Nanobody edits against a peptidase M41 domain-containing protein

The target, a peptidase M41 domain-containing protein from Actinomycetes: MTDRIRACAEHEAGHAVVARALGYHVHTIHVGQDGSGYTAWDYSRAPHDHRAAITAAGDVAARTLGTTPYLDLACDDLARFEADHGLEALWSANRLAERLLTLHKTAVFRLASRLTEHRTLTFP

The starting nanobody, numbered sequentially along its chain: EVQLVESGGGLVRAGGSLRLSCAASLRTSSLRILLMGWFRQDPGKEREFVAAIRWSGGSTSYPDSVKGRFTISKDNARNAVYLQMNNLKPEDTAVYYCAVYVIRLDRLGATDYWGQGTQVTVSS

The two are predicted to dock like this:
């Protein structure tokens, strides 16, 4: 489904752009045919507040772009956020991610377009 | 749109109890609550997380400063959340804000909404 693939691409681009903005290397971004996806980055090198902001960035990117349905990914991200960071970190993580995504909005759009076309991007 | 109405604040002596309530009014049928919570804020300081409850399943989260004294609960039928505050201390004095994290079922995005706040004052 094209709309679901684009929504997932925007979501994953959000993770990647915030990770890069905070200074972390992004290794692989993947968007599956079913709208699933992942962004692989140097998680273990990051302090807790950066990890939380990058994890929250998918939903925040979807909100700032606002172009496609996003129901399934938002539910999945909240469960993962709770497991990894606790619910207490959500609102501050959203604020940091939103600031960075506003600054780098063009990068999100460009990366989402590449992901929609290629499904998997790898960065040496 | 979401409107949040907090109530139950007031003046109480140290060691006392208060129960805060927050009702969410969802302006369209296309919104679903994922998470509700409470924050508090002293003038001139950043908002501090107090409690959160997941709308599905009911898992809760608290910072160490209130664990064991504060309990968050929900009423899904009323779209309401409650904060039972026991053994109150002067340090708990703050404006308490209700927050909700919602997803739109008809378009992309999850976002948060905030109440206007209710004052809690704990006298020594």

All structures and changes in binding were computed, not measured.

Step 1. Following p.Leu35Lys, predicted binding to the target was sharply reduced. In CDR1, Leu35 had rested against the target's Leu78, Leu87 and Trp91, whereas the lysine variant could not be placed reliably. Burying a charge in this hydrophobic patch was probably too costly. The starting design remained the running best.

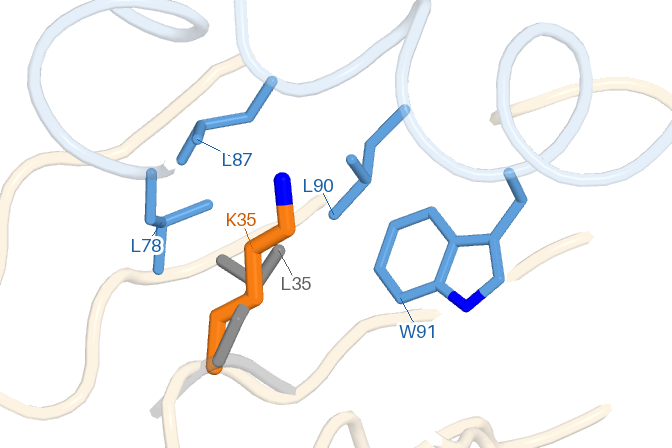
The p.Leu35Lys edit beside target Leu78, Leu87, Leu90 and Trp91, with the old side chain gray, the new one orange and target residues blue. Dashes in these pictures mark polar contacts in a single prediction; some don't hold up in repeat predictions, and the text doesn't count them.

Step 2. The outcome of p.Leu108Gly and p.Ala110Ile, both in CDR3, was a predicted improvement. Leu108 had lain against the target's Ala62 and its Gly66–Tyr70 loop, which glycine only brushed. Ile110 preserved alanine's contact with target Asp59 and backbone hydrogen bond to target Arg63. Nearby, binder Ile103 reached target Pro69, although binder Tyr101 lost its hydrogen bond to target Asp59. CDR3 may have settled more comfortably, but neither edit could be credited alone. Both entered the running best.

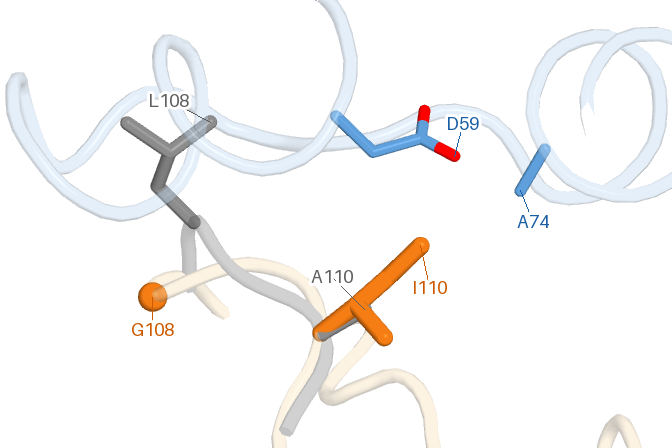
The p.Leu108Gly and p.Ala110Ile edits with target Asp59 and Ala74.

Step 3. Together, p.Tyr101Leu and p.Asp112Gln were expected to weaken binding greatly. In CDR3, Tyr101 had touched target Leu90 and hydrogen-bonded to Asn94, while Asp112 had hydrogen-bonded to target Trp91 and formed a salt bridge with Arg95. No dependable complex emerged. Removing polar interactions at both positions may have been responsible, and the pair was discarded.

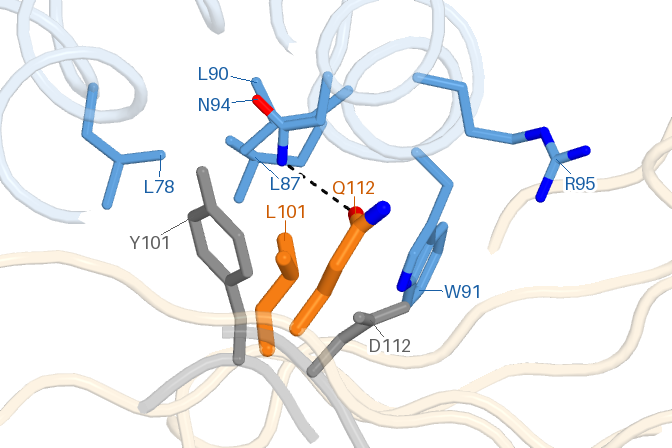
The p.Tyr101Leu and p.Asp112Gln edits near target Leu90, Trp91, Asn94 and Arg95.

Step 4. What p.Leu34Met did, in the prediction, was reduce binding severely. Leu34 in CDR1 had only grazed the target's Leu71, Ala74, Cys75 and Leu78, yet methionine left the binding mode uncertain. Such light contacts did not explain the loss; branched leucine perhaps helped to shape its own loop. Leucine stayed.

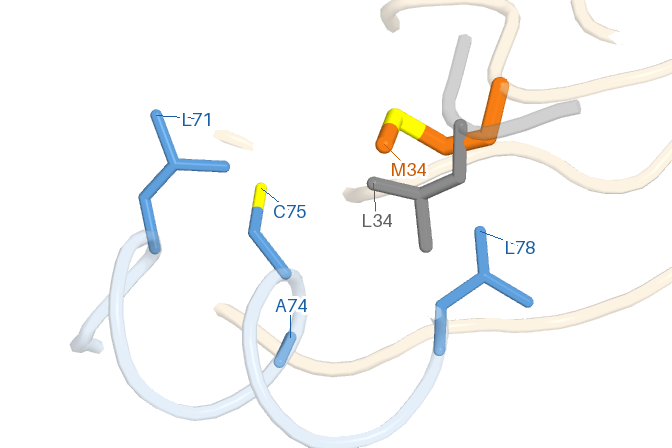
The p.Leu34Met edit beside target Leu71, Ala74, Cys75 and Leu78.

Step 5. Following p.Leu35Val and p.Ser56Leu, modelled binding was enhanced. Leu35 had been touching target Leu87 and Trp91; the shorter valine nestled against Leu78, Leu90 and Trp91. In CDR2, Ser56 had lacked a consistent partner, but leucine reached target Cys75. Better hydrophobic packing at either site could account for the gain, which came despite the loss of the salt bridge between binder Asp112 and target Arg95. Both edits were carried forward.

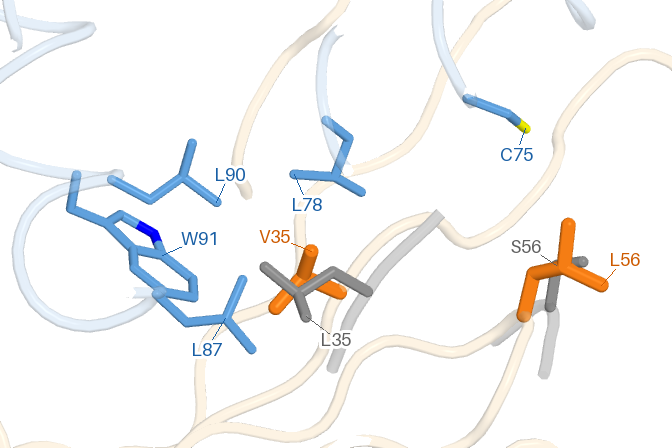
The p.Leu35Val and p.Ser56Leu edits with target Cys75, Leu78, Leu87, Leu90 and Trp91.

Step 6. The computed outcome of p.Gly108Lys and p.Ile110Val was essentially no change in binding. Lysine, like glycine, merely skimmed the target. Val110 retained the contact with target Asp59 and the backbone hydrogen bond to Arg63, and also touched Val60. Binder Tyr101 and Thr111 gained hydrogen bonds to target Asn94 and Arg63, respectively, with no net benefit. These two CDR3 positions seemed fairly tolerant, and the running best stood.

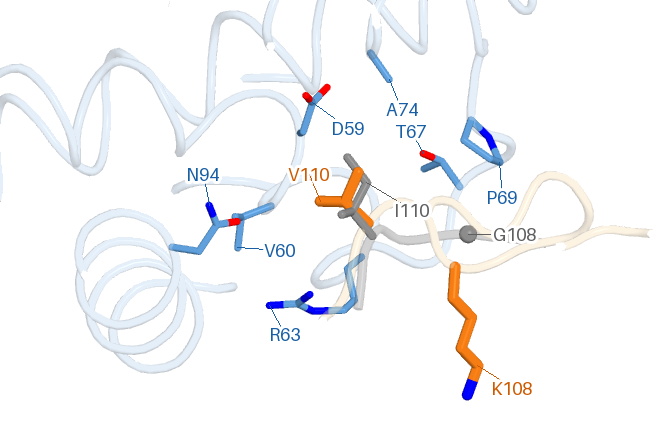
The p.Gly108Lys and p.Ile110Val edits with target Asp59, Val60, Arg63 and Thr67.

Step 7. The pair p.Ile103Trp and p.Gly109Gln was expected to weaken binding. In CDR3, Ile103 had fitted against target Pro69 and Leu71; tryptophan exchanged Pro69 for Tyr70 and Ala74. Gln109 lay along target Arg63 and hydrogen-bonded to its backbone, where glycine had hardly made contact. The added bulk, or the loss of glycine's flexibility, may have outweighed these new interactions. Neither edit was kept.

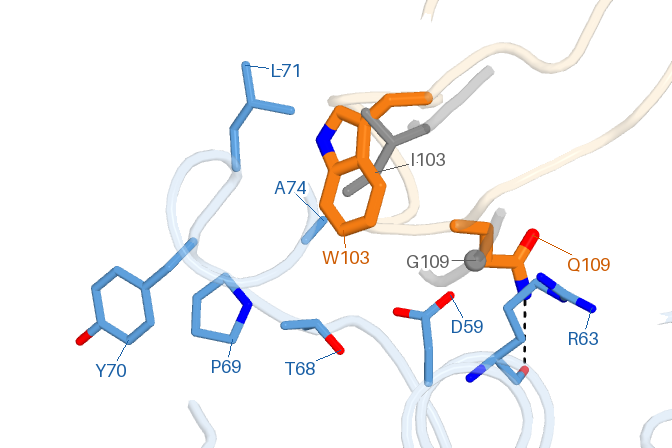
The p.Ile103Trp and p.Gly109Gln edits near target Arg63, Pro69, Tyr70, Leu71 and Ala74.

Step 8. What p.Val35Phe did, basically, was cut predicted binding drastically. Valine had sat among target Leu78, Leu90 and Trp91, but phenylalanine yielded no trustworthy arrangement. Since leucine had fitted here and lysine had not, the site appeared to need a nonpolar side chain smaller than an aromatic one. Valine was retained.

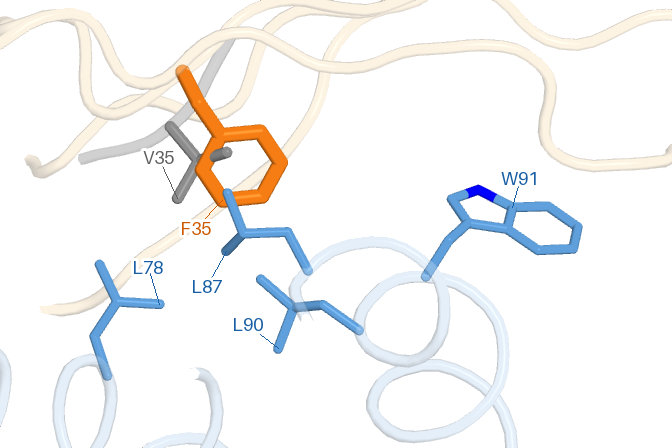
The p.Val35Phe edit among target Leu78, Leu87, Leu90 and Trp91.

Step 9. Following p.Gly109Leu and p.Ile110Ala, predicted binding fell steeply. Leu109 pressed against target Ala62 and Arg63, while Ala110 kept the backbone hydrogen bond to Arg63 but lost isoleucine's contact with Asp59. Contacts shifted farther away too: binder Arg54 left target Leu78, and binder Tyr101 left target Trp91. As in step 7, replacing Gly109 accompanied a loss, suggesting that CDR3 needed glycine there, though neither step isolated it. The running best was unchanged.

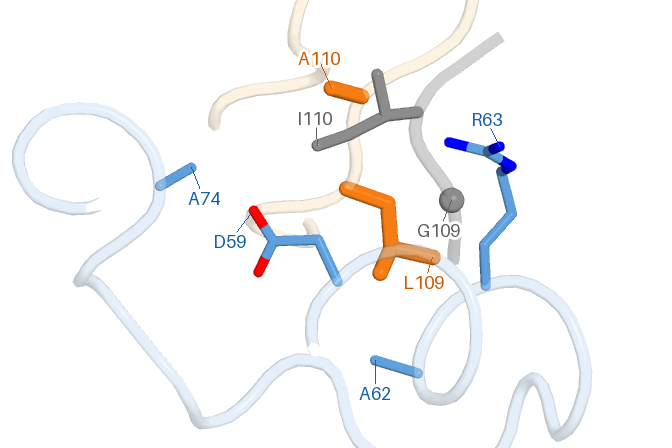
The p.Gly109Leu and p.Ile110Ala edits with target Asp59, Ala62 and Arg63.

Step 10. The outcome of p.Arg54Trp for engagement of the target was a large predicted loss. Arg54 in CDR2 had both leaned on target Leu78 and formed a salt bridge with Glu82. Tryptophan could offer nonpolar surface but no positive charge, which plausibly explained why no convincing complex was found. Arginine stayed.

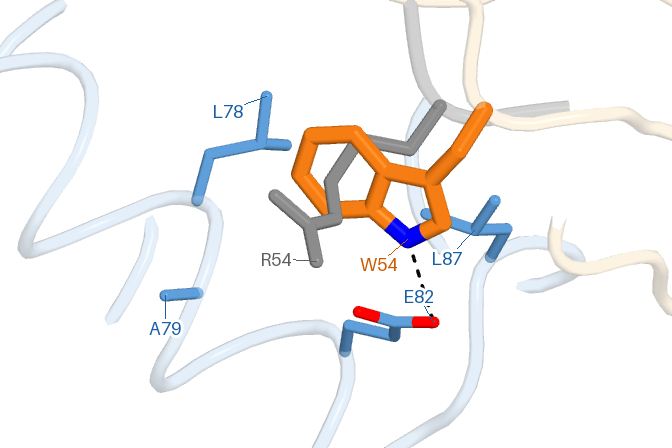
The p.Arg54Trp edit beside target Leu78, Ala79, Glu82 and Leu87.

Step 11. The edit p.Ser61Tyr was expected to weaken binding substantially. Ser61 in CDR2 had sat against target Leu87, and with tyrosine the nanobody's position became uncertain. There was probably too little room for a ring so close to the target's helix. The edit was dropped.

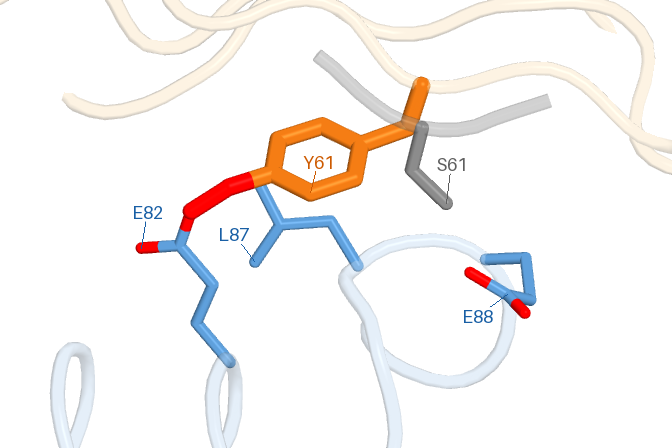
The p.Ser61Tyr edit near target Glu82, Leu87 and Glu88.

Step 12. What p.Leu34Asn and p.Tyr101Ala did together was reduce computed binding heavily. Leu34 had lightly touched target Leu71, Cys75 and Leu78, and Tyr101 had covered target Leu90, Trp91 and Asn94. The variant could not be positioned with confidence. Given step 4, losing Leu34 might have sufficed, so alanine at 101 could not be judged separately. Both edits were set aside.

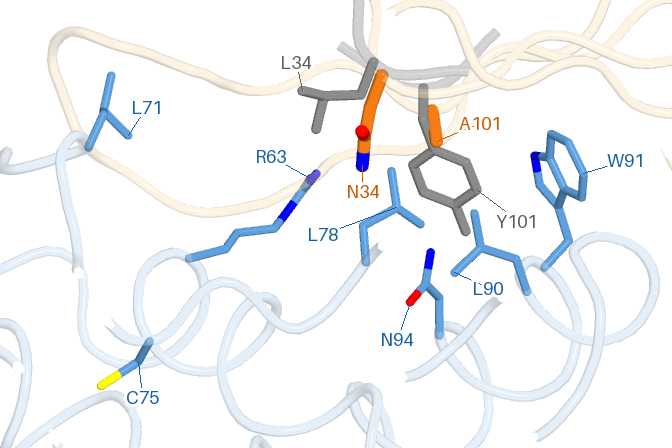
The p.Leu34Asn and p.Tyr101Ala edits with target Leu71, Cys75, Leu78, Leu90, Trp91 and Asn94.

Step 13. Following p.Arg104Phe, predicted binding was practically unaltered. At this CDR3 position, arginine and phenylalanine alike only brushed target Pro69, although binder Thr111 gained a hydrogen bond to target Arg63. The side chain apparently lay too far out for its chemistry to matter much. The running best kept arginine.

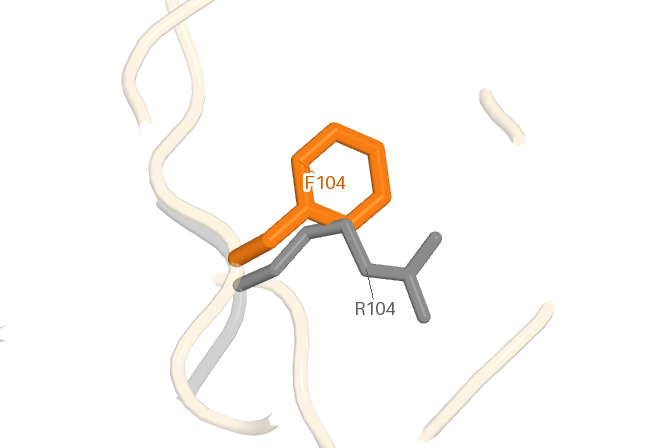
The p.Arg104Phe edit, with no target residue close enough to be drawn.

Step 14. The outcome of p.Ile103Val and p.Leu105Phe was a loss in modelled binding. The shorter Val103 scarcely reached target Pro69 and Leu71, against which isoleucine had packed. Phe105, also in CDR3, simply took over leucine's contact with target Leu71. Taken with step 7, this suggested that isoleucine was the best-sized residue tried at 103, although each replacement came with a second edit. The pair was not adopted.

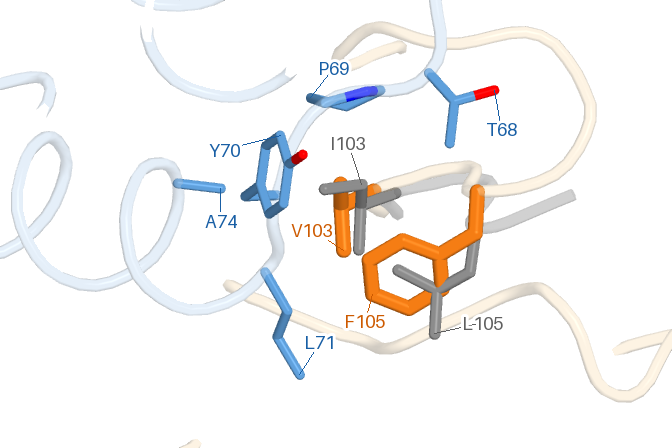
The p.Ile103Val and p.Leu105Phe edits near target Pro69, Leu71 and Ala74.

Step 15. Combined, p.Gly37Thr and p.Arg54Tyr were expected to weaken binding severely. Gly37 in CDR1 had just touched target Trp91, and Arg54 had engaged target Leu78 and Glu82. No reliable placement was obtained. Tyrosine, like tryptophan in step 10, could not supply the salt bridge, and threonine may also have crowded Trp91. The running best stood.

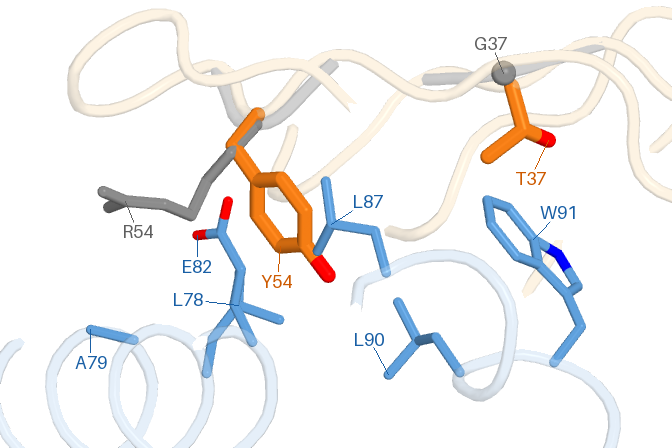
The p.Gly37Thr and p.Arg54Tyr edits with target Leu78, Glu82, Leu87 and Trp91.

Step 16. What p.Tyr101Asn did, basically, was give predicted binding a large boost. Asparagine kept tyrosine's contacts with target Leu90 and Trp91 but gave up Asn94. Elsewhere, binder Ala52 met target Trp91, and the backbones of binder Asp106 and Gly108 took part in new hydrogen bonds with target Thr68 and Thr67, respectively. A compact polar residue may have let CDR3 seat more closely. Leucine and alanine had brought no such gain, but both had been paired with other edits. Asn101 joined the running best.

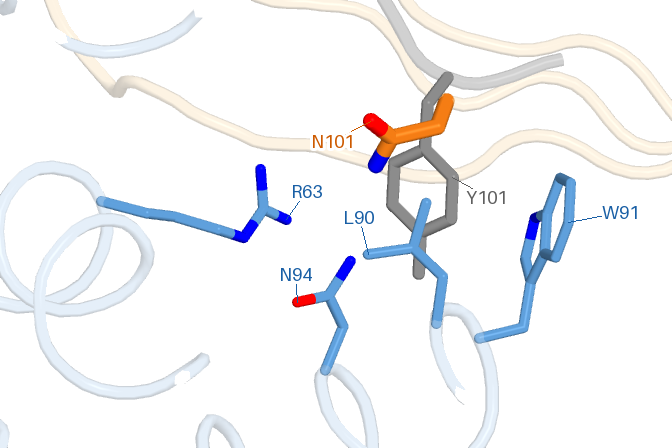
The p.Tyr101Asn edit with target Arg63, Leu90, Trp91 and Asn94.

The best design overall carried p.Leu35Val, p.Ser56Leu, p.Tyr101Asn, p.Leu108Gly and p.Ala110Ile. It had a confidently modelled interface and was predicted to bind far better than the starting nanobody: EVQLVESGGGLVRAGGSLRLSCAASLRTSSLRILVMGWFRQDPGKEREFVAAIRWLGGSTSYPDSVKGRFTISKDNARNAVYLQMNNLKPEDTAVYYCAVNVIRLDRGGITDYWGQGTQVTVSS

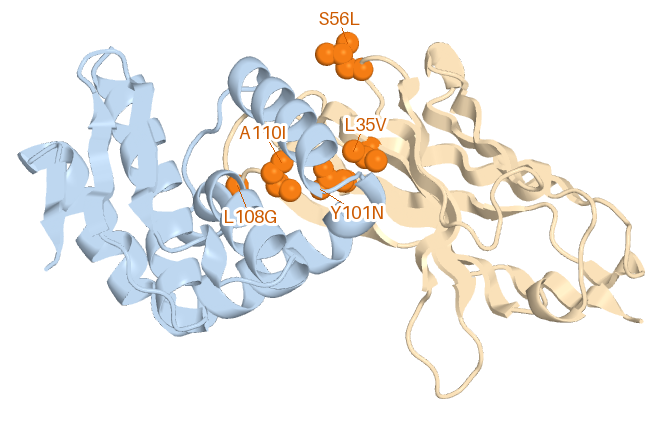
The whole final complex, with the target pale blue, the binder pale orange and side chains that differ from the start as orange spheres.

The predictions favored a close fit over the target's helical patch of Leu78, Leu87, Leu90 and Trp91. On the binder, this meant a modest aliphatic residue at 35, asparagine at 101 and a small residue at 61, with Phe39, Ala52, Ala99, Asp112 and Trp114 surrounding target Trp91. They also favored binder Arg54 opposite target Glu82. Medium-sized hydrophobic side chains at binder positions 56, 103 and 105 suited target Cys75, Pro69 and Leu71, as did isoleucine or valine at 110 beside target Asp59. The target's Thr67 and Thr68 were held through backbone hydrogen bonds, without a large side chain at binder position 108.

The predictions disfavored lysine or phenylalanine at binder position 35, an aromatic ring at 54 or 61, and replacement of Leu34. Less certainly, because the evidence came from paired edits, they argued against resizing Ile103 or giving Gly109 a side chain.